The target was an HTH araC/xylS-type domain-containing protein from Steroidobacteraceae.

Target sequence, possibly a single domain: MNQQMPFTAQIVPSVSSPPRPELPLWKSRRVKEYIDSNLDRPIRNSELADVARLSRSHFCRAFHNSTGNPPHEYIIRRRIERAQQLMRSTRTPLNQIALECGLVDQAHLARLFRRIVGVTPRAWRTAQVGTT

Starting nanobody, numbered sequentially along the chain: QVQLVESGGGLVRTGGSLRLSCAASGSILSRNNVKWYRQAPGLQREWIATITTSGATFYASSVEGRFTGSRENEETVYLYLNNLEPEDTAVYYCEVGIRGTRESYWGQGTQVTVSS

Backbone model:
């Protein structure tokens, strides 16, 4: 039976893609905790790559493959999620929430919030009071 | 010159409680988020809590439900450590990051030792 399965047994893939890099769970956890602990200030990809002990280009690919977002978009989404938590759990004004989440001002929060959540922060916050 | 001073560490048995404090003169604590970290022997420093300028709190999953951060006044922040376990043994640090920058200031740390 050495050559009587010619099409399936003899087909050798001529090209194989390199494995897509992903972050091991422990590196991913460390990076995400670094992000969450630093949302209130600037975060550079070089800082995240250092936490992961990877080159910047390797880190960015691995992070995207592991989380589904490039680092900058992941950080923005985490900032918006933190803003939502503050809106639900406090009476803090939106302009102060923006600063606590590392955003420039209330207008900056509103633009990003509308892009990610689909409504304004004020409208969203009002709707939360109606959902117990 | 900014000086952060942690205190309140000590030796406590499993299940015990401690109150750590972070103190600084002036307005550096009231104007910025205050963060708590810990470092056990042989391990990397671990973020455990953030207390925002408005007093909201966020915790690492390893301590959520057991630790509580709060602001006492413009010059003092607390971290209440409850239901302590031996794996909570570490040097505990407070850190203040200057909002919008990469500048941060750290205290010297306070030792917490939890005996079985």

Each effect reported here was computed from a predicted structure, and neither structures nor effects were measured.

The first variant changed the binder's Ser104 to Arg, in CDR3. The result was improved predicted binding, and it became the current lead. Serine had only grazed the target's Arg41, whereas arginine packed against it. Arginines can stack despite their like charges, so the added contact may have outweighed the repulsion.

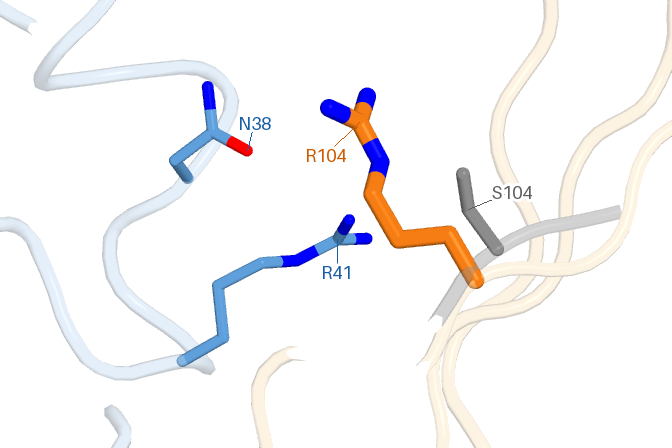
Ser104 to Arg near target Asn38 and Arg41, with the old side chain gray, the new one orange and target residues blue. Only one of the repeated predictions is pictured each time, with dashes for its possible hydrogen bonds; a bond that most other predictions lack is treated as absent in the text.

Next, Phe58 to Tyr was examined in CDR2. Predicted binding was diminished, and phenylalanine stayed. Both rings lay against the target's Arg82 and Leu86, and tyrosine also reached Gln85. These contacts did not explain the loss, although a hydroxyl can be costly to bury.

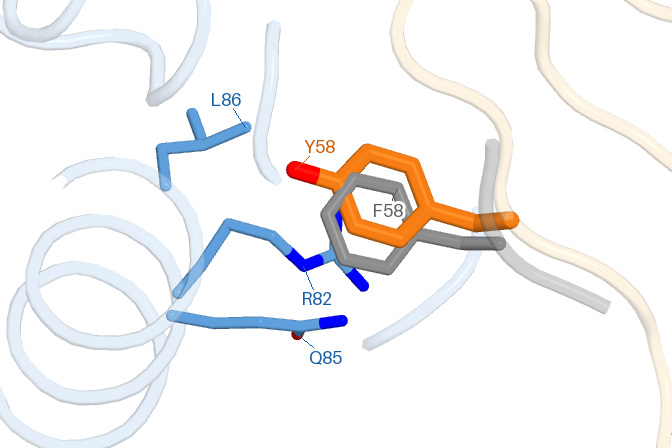
Phe58 to Tyr beside target Arg82, Gln85 and Leu86.

Thr52 to Tyr, also in CDR2, was expected to improve binding greatly, and this variant became the current lead. Threonine had hydrogen-bonded to and packed against the target's Glu100. Tyrosine kept that packing, extended it to Leu86 and hydrogen-bonded to Arg82 instead. Bridging these helical residues apparently outweighed the loss of binder Thr53's backbone hydrogen bond to Glu100 and binder Ser54's contacts with Thr92. The binder's Glu46 also came near the like-charged target Glu33.

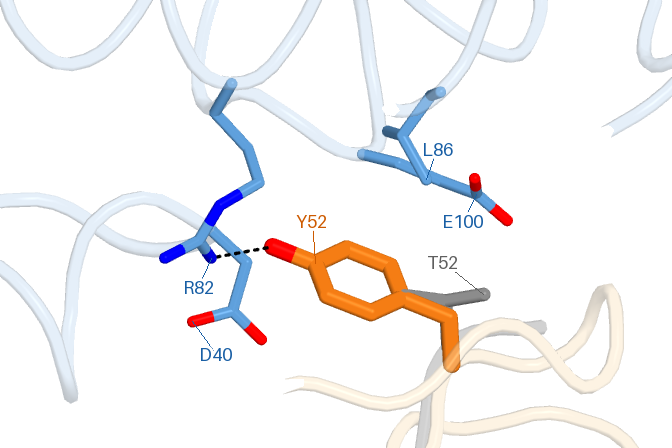
Thr52 to Tyr among target Asp40, Arg82, Leu86 and Glu100.

Phe58 to Tyr, repeated with Tyr52 in place, gave a variant modelled as far looser than the current lead. Phenylalanine had by now rested against the target's Arg82, Gln85 and Leu86. Tyrosine added a hydrogen bond to Gln85 but left Leu86. Since it had also fared worse when touching Leu86, the added polarity seemed the likelier common cause.

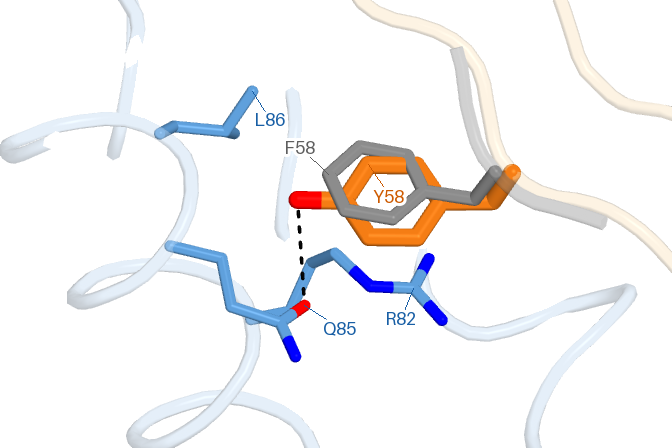
Phe58 to Tyr in the Tyr52 background, with target Arg82, Gln85 and Leu86.

For Phe58 to His, the prediction was much poorer binding. Histidine hydrogen-bonded to and packed on the target's Arg82 but gave up Gln85 and Leu86, and the binder's Trp47 lost contact with target Glu33. A smaller, more polar ring seemed a poor match for this partly greasy surface, and phenylalanine was retained.

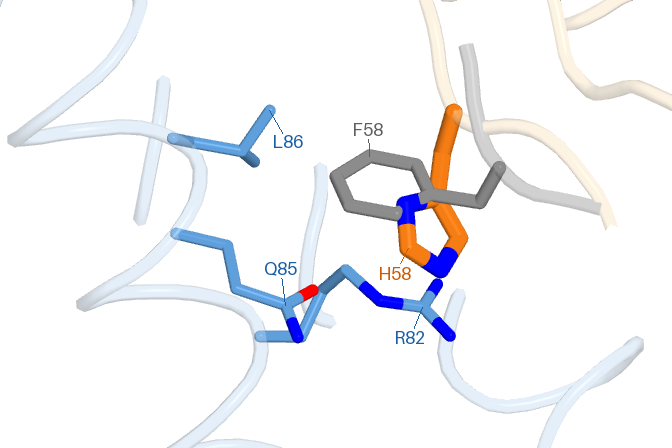
Phe58 to His beside target Arg82, Gln85 and Leu86.

Tyr52 to Ala was then examined. Modelled binding fell sharply below that of the current lead. The methyl group scarcely reached the target's Glu100, and the hydrogen bond to Arg82 and packing on Leu86 disappeared. The binder's Ser54 gained hydrogen bonds to Glu100, but these apparently could not replace the ring.

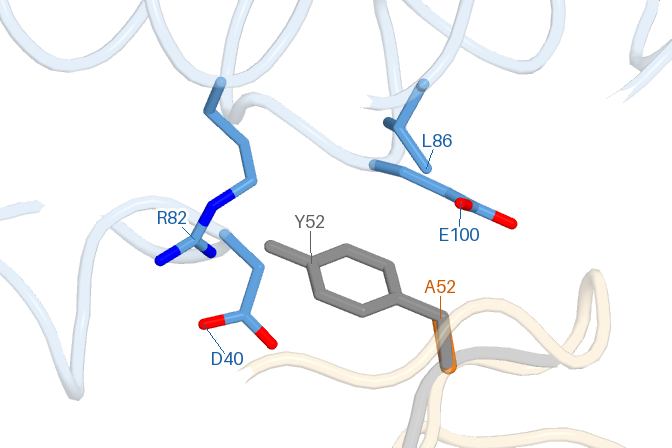
Tyr52 to Ala among target Asp40, Arg82, Leu86 and Glu100.

Lys35 to Gln, in CDR1, was expected to weaken binding. Both side chains hydrogen-bonded to the backbone of the target's Ser37, but neutral glutamine lost the salt bridge to Asp40. Packing on target Arg41 by binder residues 35 and 104 also went. New CDR3 contacts with target Asp40 and Pro42 did not appear to compensate, so lysine stayed.

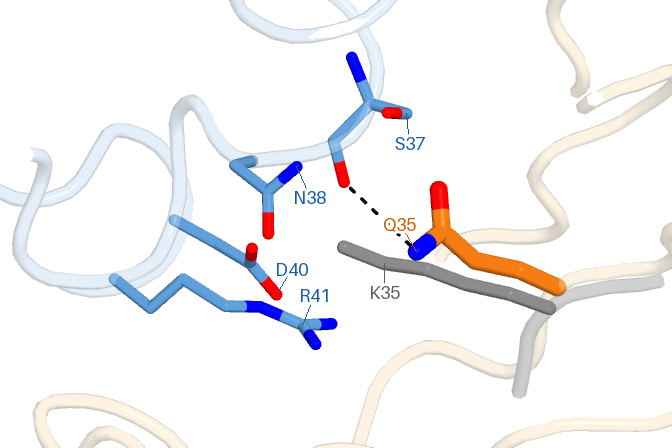
Lys35 to Gln near target Ser37, Asn38, Asp40 and Arg41.

Arg99 to Tyr, in CDR3, gave a variant that was probably indistinguishable from the current lead in predicted binding. Arginine had only brushed the target's Leu99 and Glu100, while tyrosine packed on Glu100 and hydrogen-bonded to it. The closer contact brought no evident benefit, and the mutation was not kept.

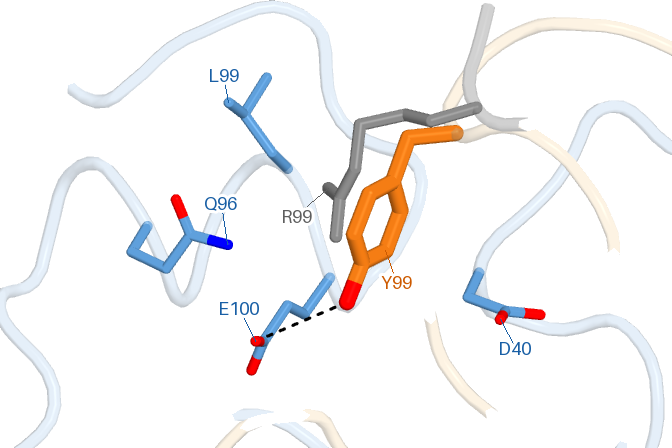
Arg99 to Tyr near target Asp40, Gln96, Leu99 and Glu100.

With Asn33 to His, in CDR1, the computed result was much poorer binding. Asparagine had hydrogen-bonded to the target's Asp40. Histidine lay against Asp40 and Glu100 without that bond, perhaps because its rigid ring enclosed polar atoms without pairing them. Asparagine was retained.

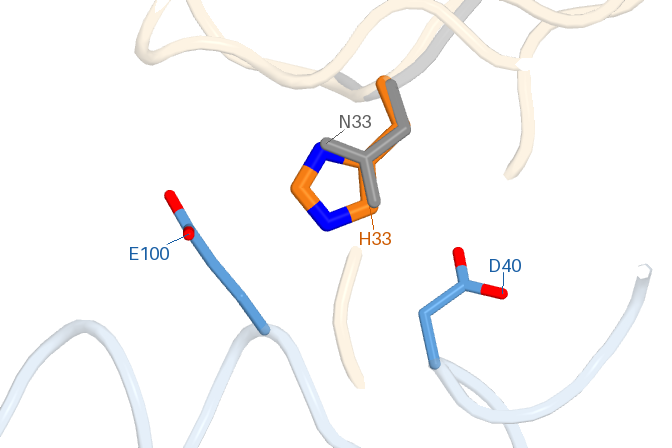
Asn33 to His beside target Asp40 and Glu100.

The next variant examined Tyr52 to His. Predicted binding was reduced relative to the current lead. Histidine still touched the target's Leu86, but it hydrogen-bonded to Glu100 in place of Arg82 and no longer packed on Glu100. The shorter ring probably spanned the site less fully, and extra CDR3 contacts with target Leu99 and Pro42 did not make up the difference.

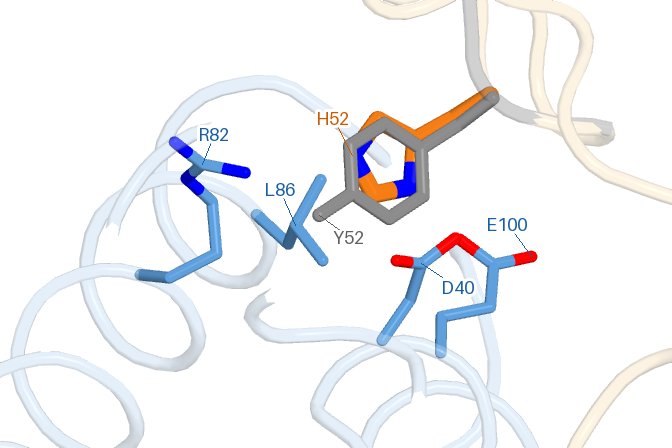
Tyr52 to His among target Asp40, Arg82, Leu86 and Glu100.

Asn33 to Asp was expected to weaken binding severely. The mutation preserved the side chain's shape but replaced a hydrogen-bond donor to the target's Asp40 with a negative charge close to both Asp40 and Glu100. Repulsion was the likely cause, and the current lead stood.

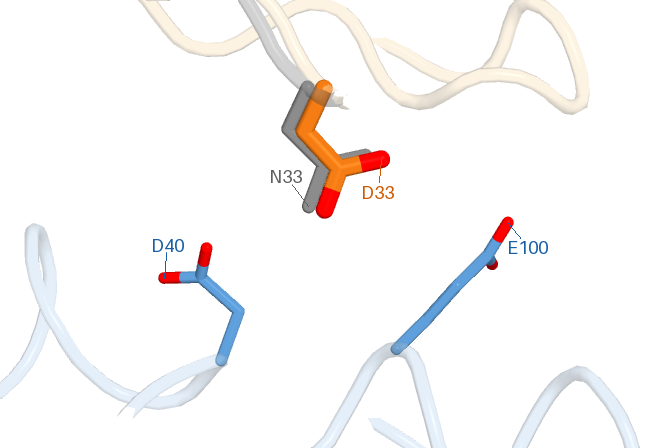
Asn33 to Asp beside target Asp40 and Glu100.

Arg102 to Asp, in CDR3, was modelled as binding about as well as the current lead. Arginine had sat near the target's like-charged Arg44, while aspartate found no lasting partner, and binder Trp47 slipped off target Glu33. This tolerance of charge reversal suggested that the position contributed little. Arginine remained.

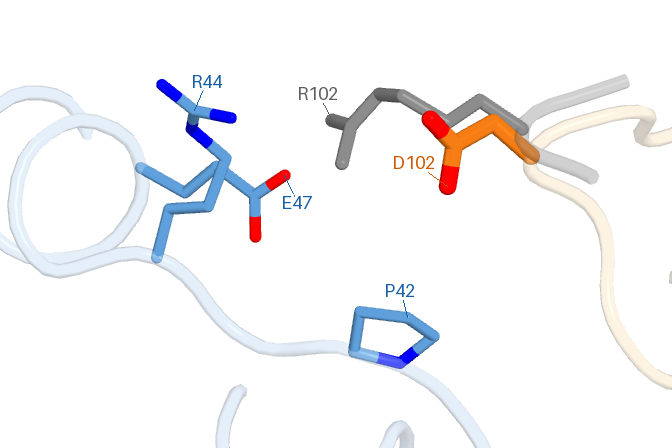
Arg102 to Asp near target Pro42, Arg44 and Glu47.

For Tyr52 to Ile, the outcome was far poorer predicted binding. Isoleucine packed on the target's Glu100 but reached neither Leu86 nor Arg82. The binder's Asn33 gained a hydrogen bond to Glu100, while its Trp47 lost target Glu33. Hydrophobic bulk alone seemed no substitute for tyrosine's length and polar tip, so tyrosine stayed.

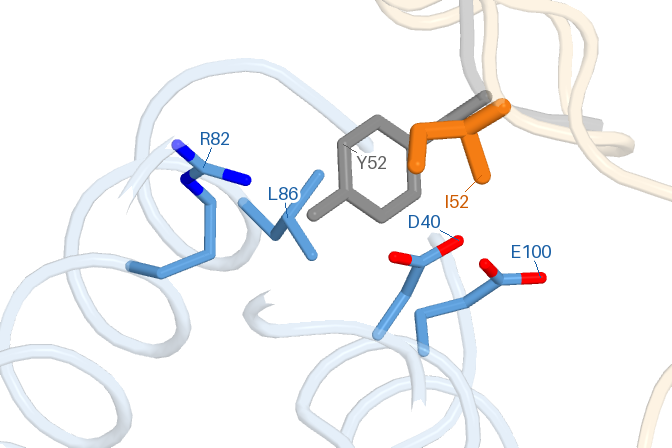
Tyr52 to Ile among target Asp40, Arg82, Leu86 and Glu100.

Arg104 to Asp was examined next. Computed binding was diminished, and arginine was kept. Aspartate turned a like-charge pairing with the target's Arg41 into a salt bridge, but neither it nor the binder's Lys35 packed on Arg41 any longer. Together with the serine comparison, this suggested that packing mattered more here than complementary charge.

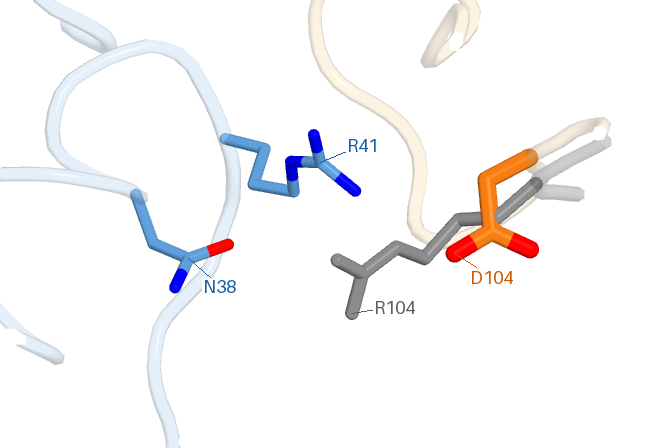
Arg104 to Asp near target Asn38 and Arg41.

Ala56 to Phe, in CDR2, was expected to improve binding, and the variant became the current lead. Alanine had made only glancing contact with the target's Leu86 and Thr90. Phenylalanine settled against Ser89 and Thr90, where a helix gives way to a loop, probably covering surface that alanine had left open. The binder's Thr53 also gained packing on target Glu100 and its Arg99 on target Leu99, while its Glu46 moved away from target Glu33.

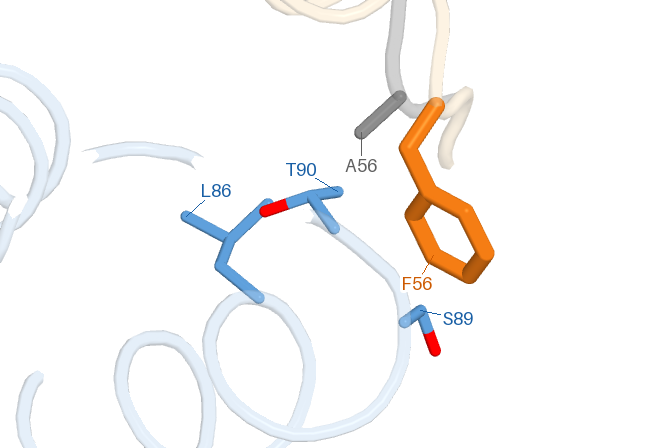
Ala56 to Phe beside target Leu86, Ser89 and Thr90.

Tyr52 to Ala, repeated with Phe56 present, was predicted to bind more loosely than the current lead. Tyrosine had packed on the target's Arg82, Leu86 and Glu100 and hydrogen-bonded to Arg82, whereas alanine merely skimmed Leu86 and Glu100. The penalty was smaller than before, perhaps because Phe56 supplied another foothold, but tyrosine was still preferred.

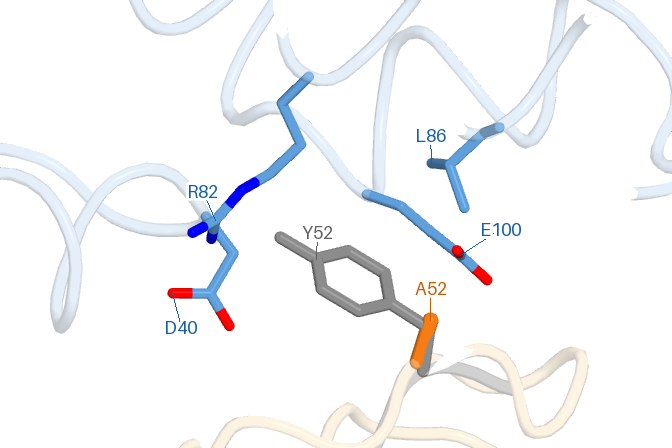
Tyr52 to Ala in the Phe56 background, with target Asp40, Arg82, Leu86 and Glu100.

With Phe58 to Gln, the prediction was poorer binding. Glutamine hydrogen-bonded to the target's Arg82 and the backbone of Asp36, but abandoned Gln85 and Leu86. The binder's Phe56 shifted from target Ser89 and Thr90 onto Arg82 and Gln85, as though filling the vacancy. Polar bonds again seemed worth less than the nonpolar ring, which was retained.

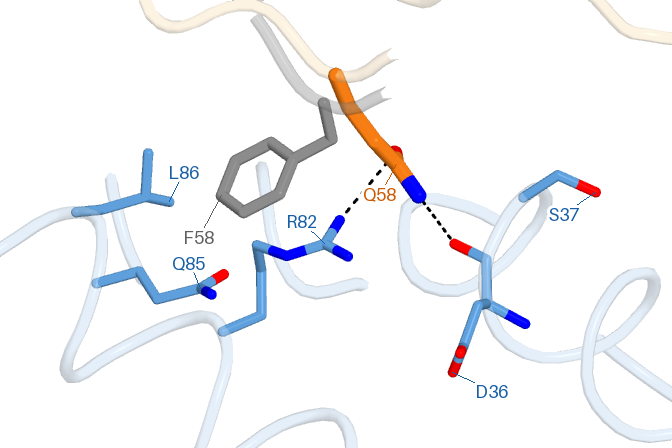
Phe58 to Gln near target Asp36, Ser37, Arg82, Gln85 and Leu86.

Asn33 to Ile was also examined. Predicted binding was essentially unaffected, and the current lead was kept. Isoleucine traded the hydrogen bond to the target's Asp40 for packing on Asp40 and Glu100, while the binder's Phe58 lost target Leu86. The hydrogen bond therefore appeared replaceable. Histidine had touched the same two residues and fared far worse, a difference the contacts alone did not explain.

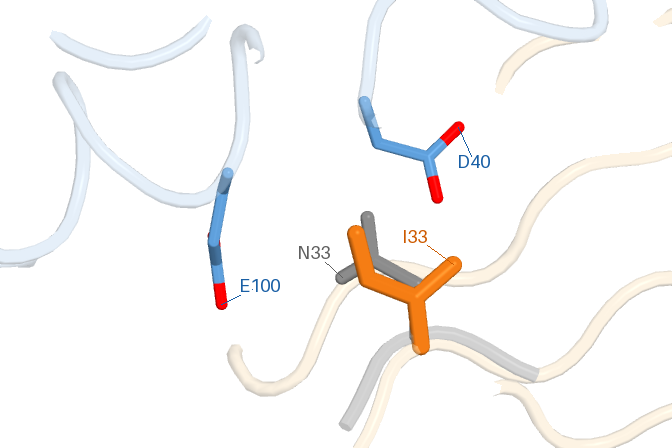
Asn33 to Ile beside target Asp40 and Glu100.

The best design overall combined Ser104 to Arg, Thr52 to Tyr and Ala56 to Phe. It had a confidently modelled interface and was predicted to bind far better than the starting nanobody.

Final sequence: QVQLVESGGGLVRTGGSLRLSCAASGSILSRNNVKWYRQAPGLQREWIATIYTSGFTFYASSVEGRFTGSRENEETVYLYLNNLEPEDTAVYYCEVGIRGTRERYWGQGTQVTVSS

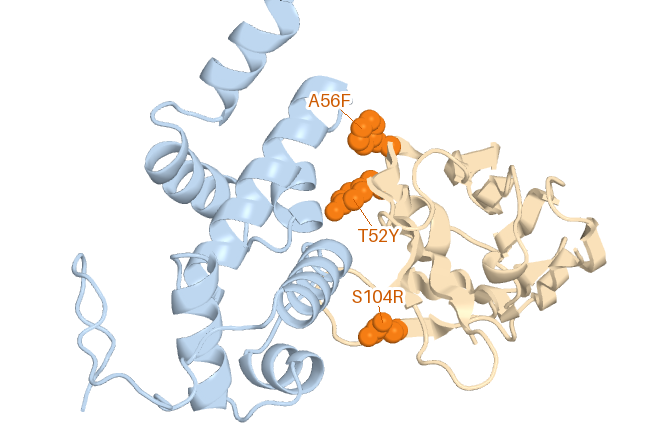
The final complex, with the target pale blue, the binder pale orange and the side chains that differ from the start as orange spheres.

The predictions favored aromatic CDR2 side chains over the target's surface from Arg82 to Thr90 and Glu100. Binder position 52 was best served by tyrosine, long enough to cover Leu86 and Glu100 while hydrogen-bonding to Arg82. Position 58 favored nonpolar phenylalanine against Arg82, Gln85 and Leu86, and position 56 gained from a ring on Ser89 and Thr90. The binder's Thr53, Trp47 and Glu95 contacted target Gln96 and Glu100, Glu33 and Ser37, and Arg41, respectively, but were never varied.

Around the target's Asp40 and Arg41, the predictions favored a positive lysine at binder position 35, a compact neutral asparagine or isoleucine at 33, and an arginine able to pack at 104. Positions 99 and 102 each tolerated the one substitution tried. They disfavored shorter side chains at 52, more polar ones at 58, glutamine at 35, histidine or aspartate at 33, and trading the packing at 104 for a salt bridge.